# Side chains at a nanobody interface with a Cupriavidus Hpt domain

The surface covered by this nanobody was a mostly helical face of an Hpt domain-containing protein from Cupriavidus, with hydrophobic side chains lying among charged and polar ones. All structures and outcomes here were computed, and none was tested by experiment.

Target sequence: MTGRIGANDIGPALGGITRGDGALFRELVDRLLQAMAEDLAGLSRAVNAGDWRAAASHVHRIKGSGGLTRYPAMVAAAEDLEQALGRARPVAIRRRMPRFLEAAGALDAELRRLAIGTDAGDAASKSSIF

Starting nanobody: QVQLQESGGGLVQPGGSLRLSCAASGSISPYGVMGWYRQPPGKQREWVATIMNPSVTIYADSVKGRFAISRDNAKNTVYLQMNDLKPEDTAVYYCNAPRFKGPSWGQGTQVTVSS

The two are predicted to dock like this:
């Protein structure tokens, strides 16, 4: 069972990289979200066009985000899908795609949760309520 | 936390159409990933379609060209338009919001395709 992964390390992993700097943490989360959005859009276009090489490039970049955030299920799903894309095997690609999309979606959702947690105070402080 | 509620299922003849809705309460980003899955009688749940960003979509082979997934972010709702329905499309349909601690699933809506 390759998907048996321990506790959520995404926030702590990014906190370690940014050494407790809240502004850097927020910037890193935002950059990861932007990169994920670009690569998921690119993946969809590549798959719809049958361009397996371009698809593999997008999957590879999302794998990097999984590694940076210490999310092994993302890395494993990306590696599986990369192998199928590299061999240009449409049936194998479609069989492995949902696991990859689920992992990518979970990472995206957690990054968005972390982004909201870092921005809540700033939004409240702009209010003129005392 | 996200709560999901599917609707729009029913009984339909082969060749017919249905539109499923998945209404979400709570925070769903317009750039989030949402999916439709189905569980045919006596079988495991299987992937149907995924929407990423407002309009980026990927489909399982068995439904490509017949089903269309879409999103209305103002209503926090994802849709599955199902055309040219076949008996093998009979299943409970679930929407799904992937989350790190496990996906959020709705309760499902039954689709039955029978003459």
């Amino acid at each position: 069972m390759t998907g048996r992964i321990g506790a959520n390390d995404i926030g702590p992993a990014l906190g370690g990289i940014t050494r407790g700097d809240g502004a850097l943490f927020r910037e890193l989360v935002d950059r990861l979200l932007q990169a994920m959005a670009e690569d998921l859009a690119g993946l969809s276009r590549a798959v719809n066009a049958g361009d397996w090489r371009a698809a593999a490039s997008h999957v590879h970049r999302i794998k990097g985000s999984g590694g940076l955030t210490r999310y092994p299920a993302m890395v494993a799903a990306a590696e599986d899908l990369e192998q199928a894309l590299g061999r240009a095997r449409p049936v194998a690609i479609r069989r492995r795609m949902p696991r990859f999309l689920e992992a990518a979606g979970a990472l995206d959702a957690e990054l968005r949760r972390l982004a909201i947690g870092t921005d809540a105070g700033d939004a409240a402080s702009k209010s003129s309520i005392f | 936390q996200v709560q999901l509620q599917e609707s729009g299922g029913g009984l339909v003849q082969p060749g017919g159409s249905l539109r499923l809705s998945c209404a979400a309460s709570g925070s769903i980003s317009p750039y989030g990933v949402m999916g439709w899955y189905r569980q045919p009688p006596g079988k495991q749940r299987e992937w149907v379609a995924t929407i990423m960003n407002p309009s980026v979509t990927i489909y399982a082979d068995s439904v490509k060209g017949r089903f269309a997934i879409s999103r209305d972010n103002a209503k926090n709702t994802v849709y599955l338009q199902m055309n040219d329905l076949k008996p093998e499309d009979t299943a409970v349909y679930y929407c799904n919001a992937p989350r790190f601690k496990g996906p959020s699933w709705g309760q499902g809506t039954q689709v039955t395709v029978s003459s």

Residues are numbered sequentially along each chain, without an antibody numbering scheme. At the start, CDR2 lay across target L40, A41, S44 and L101. CDR1 reached G105 and R112, CDR3 met E102 and the region around I10 and Y71, and the framework covered R94, M97 and P98. Each step mutated the best design so far and was compared with it.

## Y31K+I58S+F100L

Predicted binding was reduced, and the nanobody adopted a different pose. In CDR1, K31 lost the tyrosine's contact with target R112, while L100 in CDR3 gave up the phenylalanine's site around I10 and Y71. In CDR2, S58 left S44 and hydrogen-bonded to the backbone of target P98. No single mutation could be blamed.

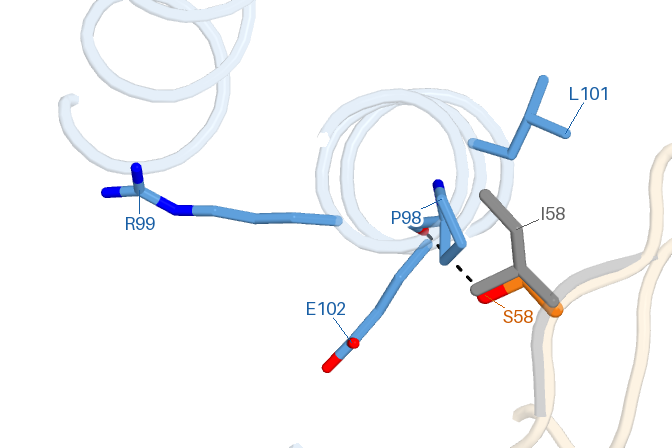
I58S near target P98, L101 and E102, with the old binder overlaid on the new pose, the old side chain gray, the new one orange and target residues blue. Throughout, dashed lines are the polar contacts of just the one model drawn; the discussion ignores those that don't recur across predictions.

## T50L+V56T+R99Y

This combination was predicted to be severely damaging. Binder T50 had rested against target L101 and V56 against A41, while R99 only grazed A106 and A109. The variant could not be placed reliably, so its contacts offered no explanation.

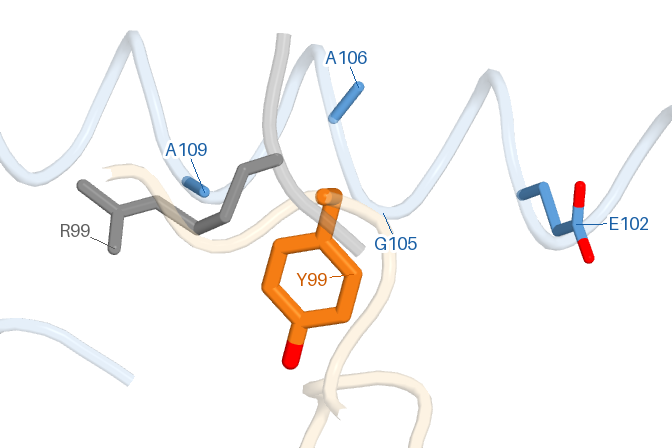
R99Y beside target E102, G105, A106 and A109.

## P98E

Glutamate here reduced predicted binding. The CDR3 proline had lain against target E102 and G105, whereas E98 met the target's own P98 in a shifted pose. Repulsion from E102 may have driven the move.

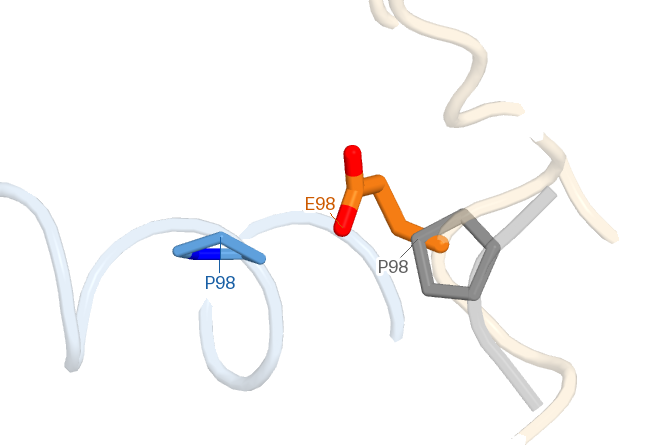
P98E and target P98, with the old binder overlaid on the new pose.

## N53W+I58D+P98M

Predicted binding was sharply reduced, and no dependable complex emerged. Binder N53 had made no lasting contact, but I58 had covered target S44 and L101, and binder P98 had met E102 and G105. Placing aspartate against leucine was one plausible cost.

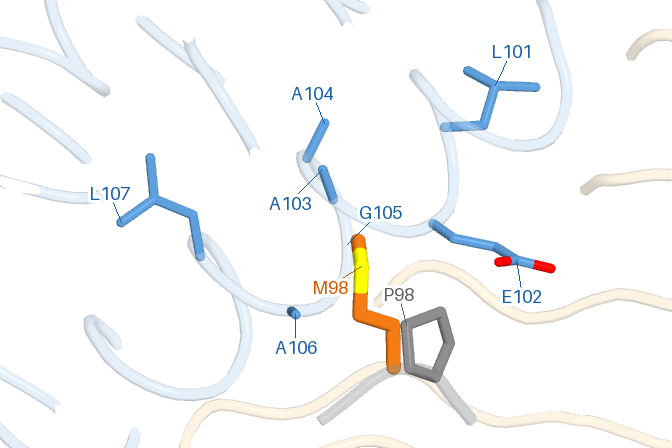
P98M near target L101, E102 and G105, with the variant overlaid on the earlier pose.

## Y31H

The smaller ring was predicted to be damaging. Tyrosine had lain against target R112, which histidine only brushed, and the backbone hydrogen bond from binder T57 to target S44 also disappeared. Either loss may have mattered at this stage.

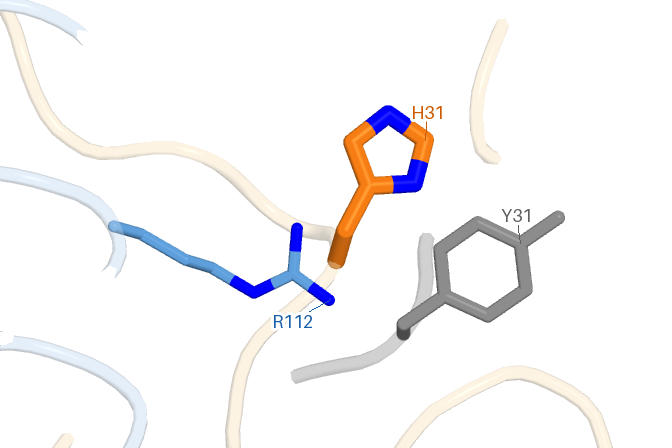
Y31H beside target R112.

## Y31A+V33P+I58M

Together these mutations reduced predicted binding. Binder A31 no longer reached target R112, although P33 kept the contact with G105 and M58 added L43 to S44 and L101. The loss at position 31 echoed Y31H but was not isolated here.

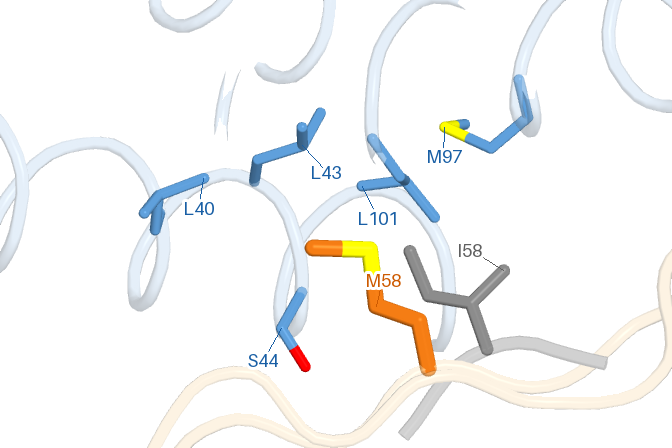
I58M among target L40, L43, S44, M97 and L101.

## P98V

Valine was predicted to be advantageous and was carried forward. It stayed against target E102 without bringing a like charge. Elsewhere, binder E46 gained a salt bridge to target R94 and V56 met L40, while F100 lost much of its site. The benefit may therefore have come from a resettling of the wider interface.

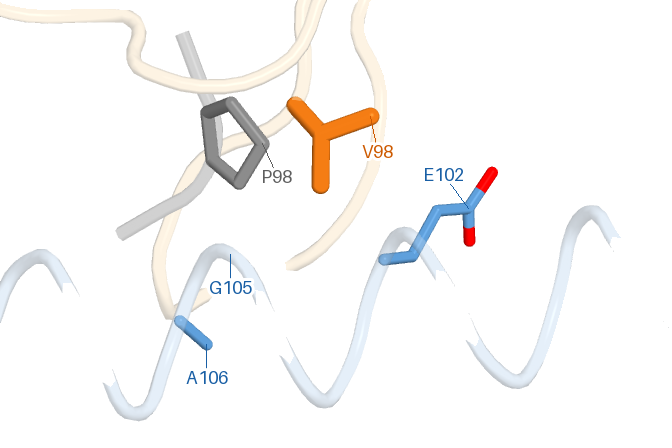
P98V beside target E102, G105 and A106.

## N53R+P54R+V56I

Predicted binding improved, and all three CDR2 mutations were kept. Where asparagine had only skimmed target D108, R53 formed a salt bridge with it and lay against A37, despite the nearby positive charge of R112. The larger I56 covered both L40 and A41, while R54 found no regular partner. Charge pairing and fuller hydrophobic contact were both plausible contributors.

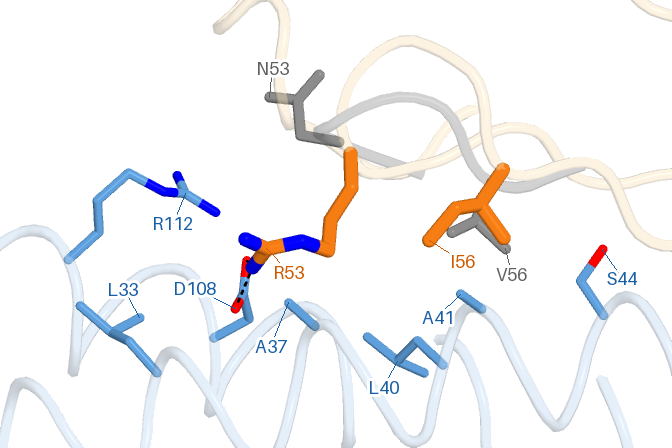
V56I and N53R with target A37, L40, A41, D108 and R112.

## M52L

This CDR2 exchange was predicted to be tolerated but was not adopted. Leucine preserved methionine's contact with target L40 and also reached L101, suggesting that either hydrophobic side chain suited the site.

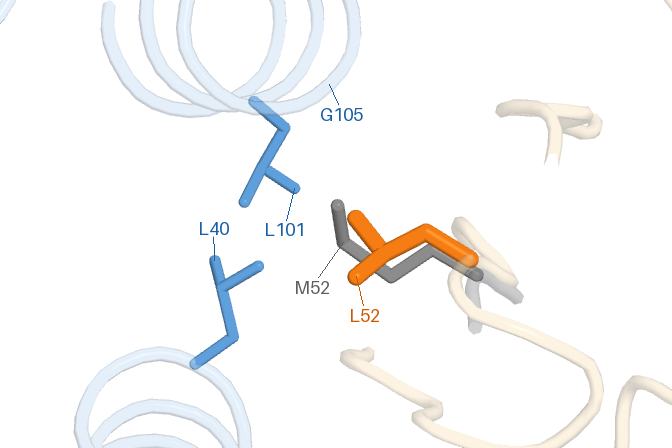
M52L near target L40, L101 and G105.

## Y31L+G102L+P103L

Predicted binding was essentially unchanged, so the best design so far stood. Binder L31 lost target R112. In CDR3, where glycine and proline had only brushed target E102, L102 reached R4, and L103 met E102 and formed a main-chain hydrogen bond with G3. Binder Y37 and N96 also hydrogen-bonded to E102, yet these additions brought no net gain.

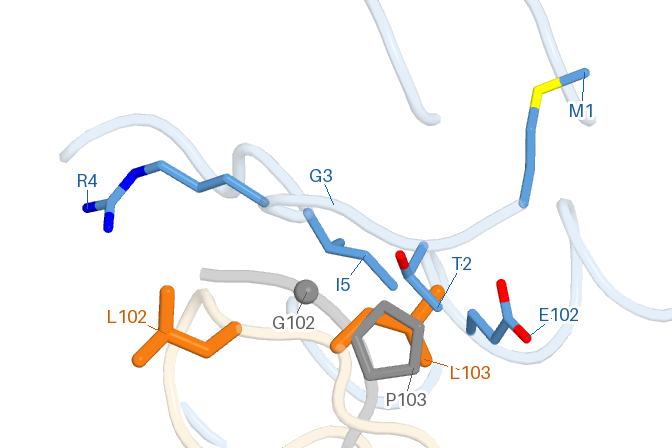
P103L and G102L near target G3, R4, I5 and E102.

## T50Y

Tyrosine was predicted to be highly damaging. Threonine had touched target L101, and the ring extended this to P98 and E102, with a hydrogen bond to the latter. The contacts alone did not explain the result. Since T50L had also belonged to a poor variant, this position may have had little room for bulk.

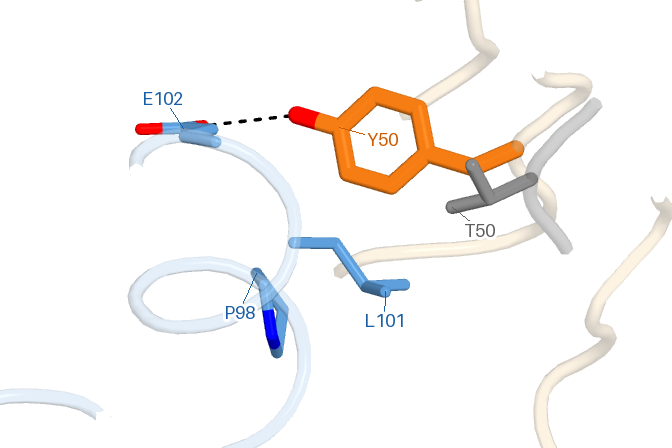
T50Y against target P98, L101 and E102.

## I56F+I58E+Y59T

A large reduction in predicted binding followed, along with a different pose. Binder F56 left target L40 for A37 and E38, keeping A41. E58 traded isoleucine's contacts with S44, V47 and L101 for a salt bridge to R45, and T59 lost a backbone hydrogen bond to N48. The new ion pair apparently could not make up for the displaced hydrophobic contacts.

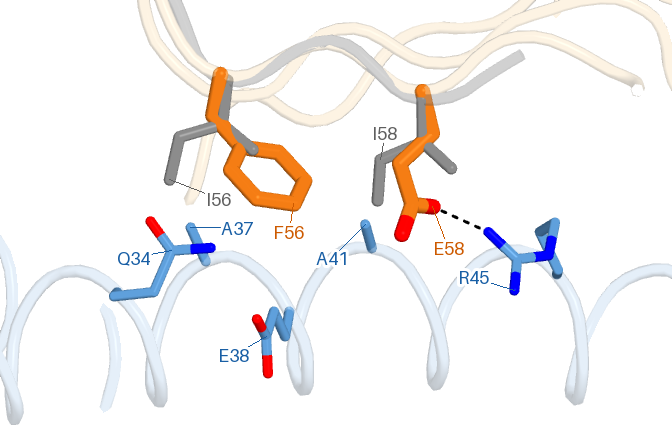
I56F and I58E near target A37, E38, A41 and R45, with the old binder overlaid on the new pose.

## S29R+R53Y+F100L

These mutations were predicted to be damaging. Binder R29 reached target A109, which serine had not, but brought a positive charge near R112. Y53 replaced the salt bridge to D108 with a hydrogen bond, and L100 moved from N8 to E110. Poorer charge matching was a possible cause.

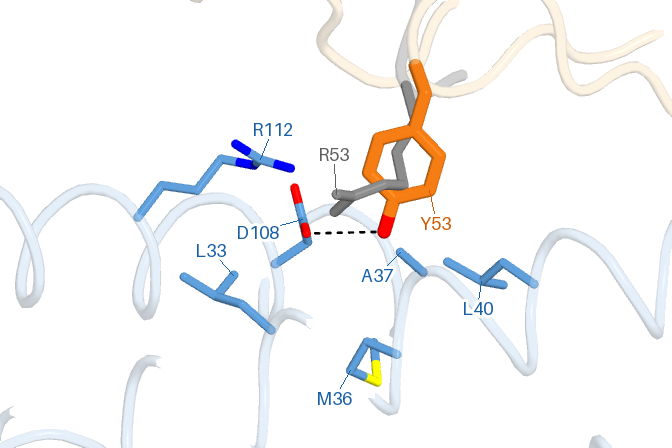
R53Y among target A37, L40, D108 and R112.

## P30D

Aspartate left predicted binding about the same and was not kept. Neither side chain at this CDR1 position engaged the target consistently. Binder R54 gained a salt bridge to target D108 while Y31 lost R112, with no overall benefit.

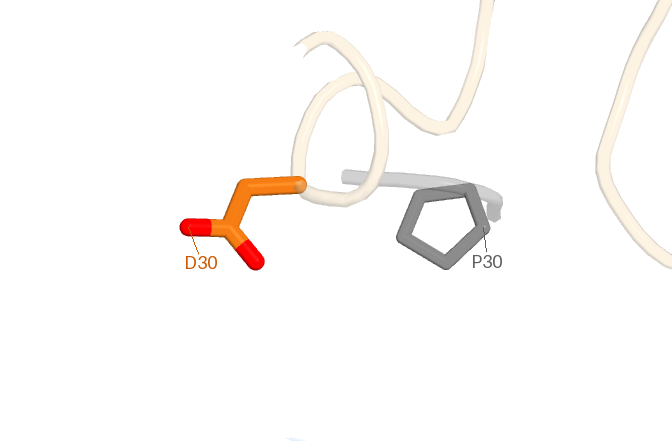
P30D, with the old binder overlaid on the new pose and no target residue close enough to draw.

## V33T+M52L+Y59I

This set was predicted to be advantageous and became the best design so far. Binder T33, like valine, sat only loosely near target L101 and G105, and L52 retained L40. I59 gave up the backbone hydrogen bond to N48 and brushed V47. In the framework, Y37 hydrogen-bonded to target E102, S62 met R94, and D61 replaced E46 as its salt-bridge partner. M52L alone had been neutral, so the gain probably involved the other mutations, perhaps by reseating the framework.

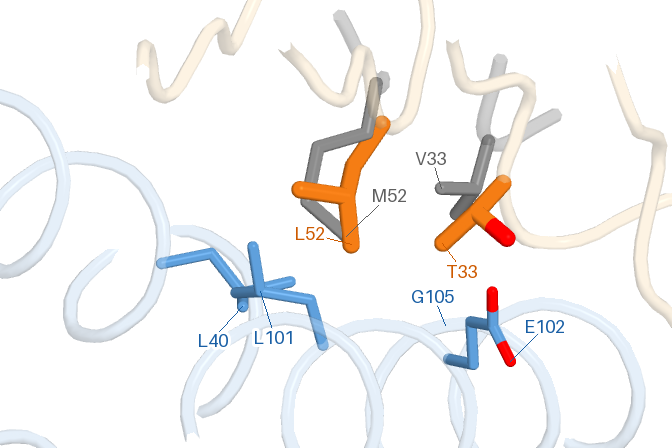
M52L and V33T near target L40, L101, E102 and G105.

## Y31D+R53H+F100M

The three mutations were predicted to be tolerated but were not carried forward. Binder D31 remained marginal, as tyrosine by now was. H53 lost the salt bridge to target D108 and leaned on R112, while M100 kept I10, Y71 and A106 and added A7 and E110. Gains and losses may have cancelled.

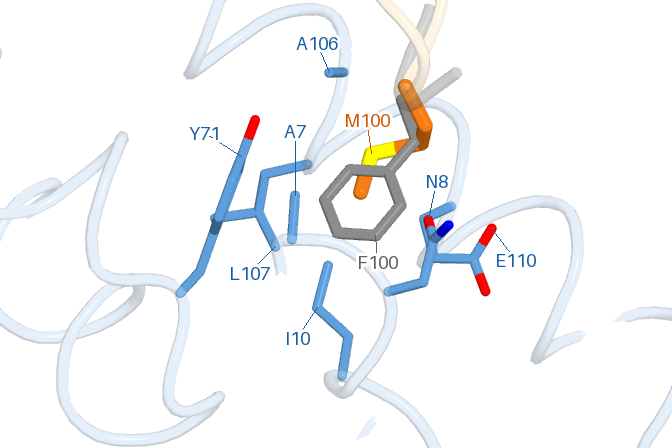
F100M among target A7, I10, Y71, A106 and E110.

## L52D+I58V+I59Y

Predicted binding was greatly reduced, with no trustworthy pose to inspect. D52 put a charge where leucine had met target L40, and V58 shortened a side chain that had spanned L43, S44, V47 and L101. Position 59 reverted to the tyrosine of earlier designs, making the other two mutations likelier causes.

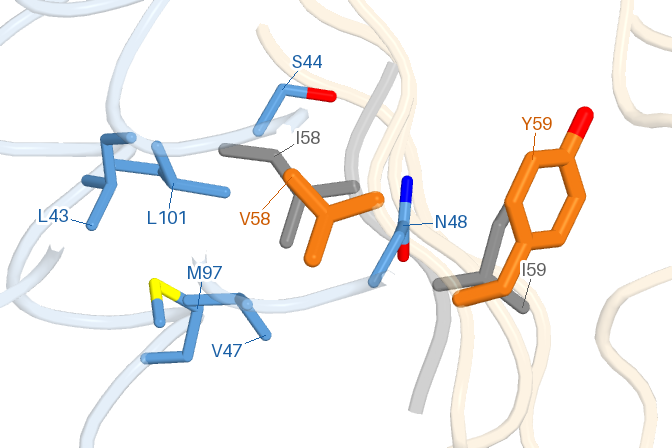
I58V and I59Y near target L43, S44, V47, N48 and L101.

## P30I

Predicted binding was effectively unchanged, and proline stayed. Both side chains merely skimmed target A109, consistent with a position at the edge of the interface.

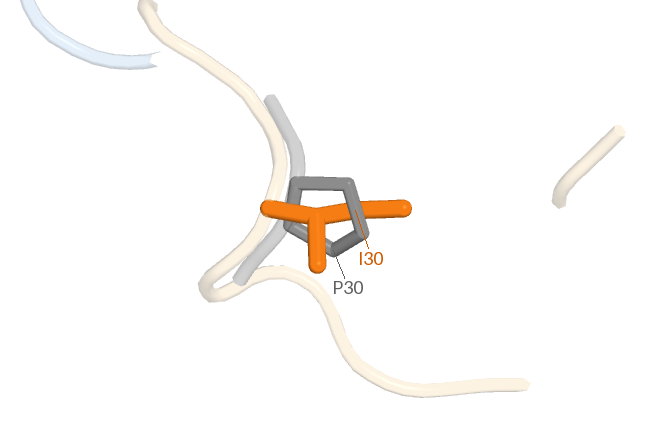
P30I, with no target residue close enough to draw.

## The design with V33T+M52L+N53R+P54R+V56I+Y59I+P98V

The overall best design had a confidently modelled interface and much better predicted binding than the start.

Final nanobody: QVQLQESGGGLVQPGGSLRLSCAASGSISPYGTMGWYRQPPGKQREWVATILRRSITIIADSVKGRFAISRDNAKNTVYLQMNDLKPEDTAVYYCNAVRFKGPSWGQGTQVTVSS

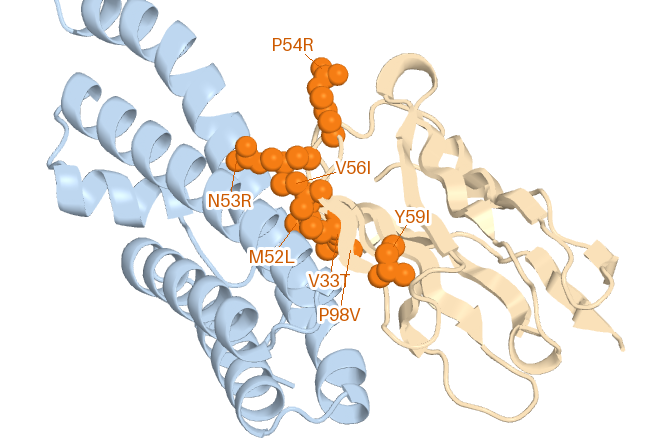
The final complex, with the target pale blue, the binder pale orange and side chains that differ from the start as orange spheres.

The predictions favored an aliphatic CDR2 core over target L40, A41, L43, V47 and L101, supplied by leucine or methionine at binder position 52, isoleucine at 56 and 58, and a small threonine at 50. Every variant replacing I58 fared worse, although none changed it alone. Beside this core, binder W47 covered target R94, M97 and P98, and F100 reached I10, Y71 and A106.

Polar partners surrounded these contacts: binder D61 paired with target R94, Y37 and N96 with E102, and the T57 backbone with S44. R53 paired with D108, though histidine was tolerated there in combination. Binder position 98 favored valine, small and uncharged, against E102, while position 30 was permissive and Y31 seemed to matter less in later designs.

The predictions argued against bulk at binder position 50, glutamate at 98 and, less directly, acidic residues at 52 or 58. Extra contacts alone did not guarantee better predicted binding.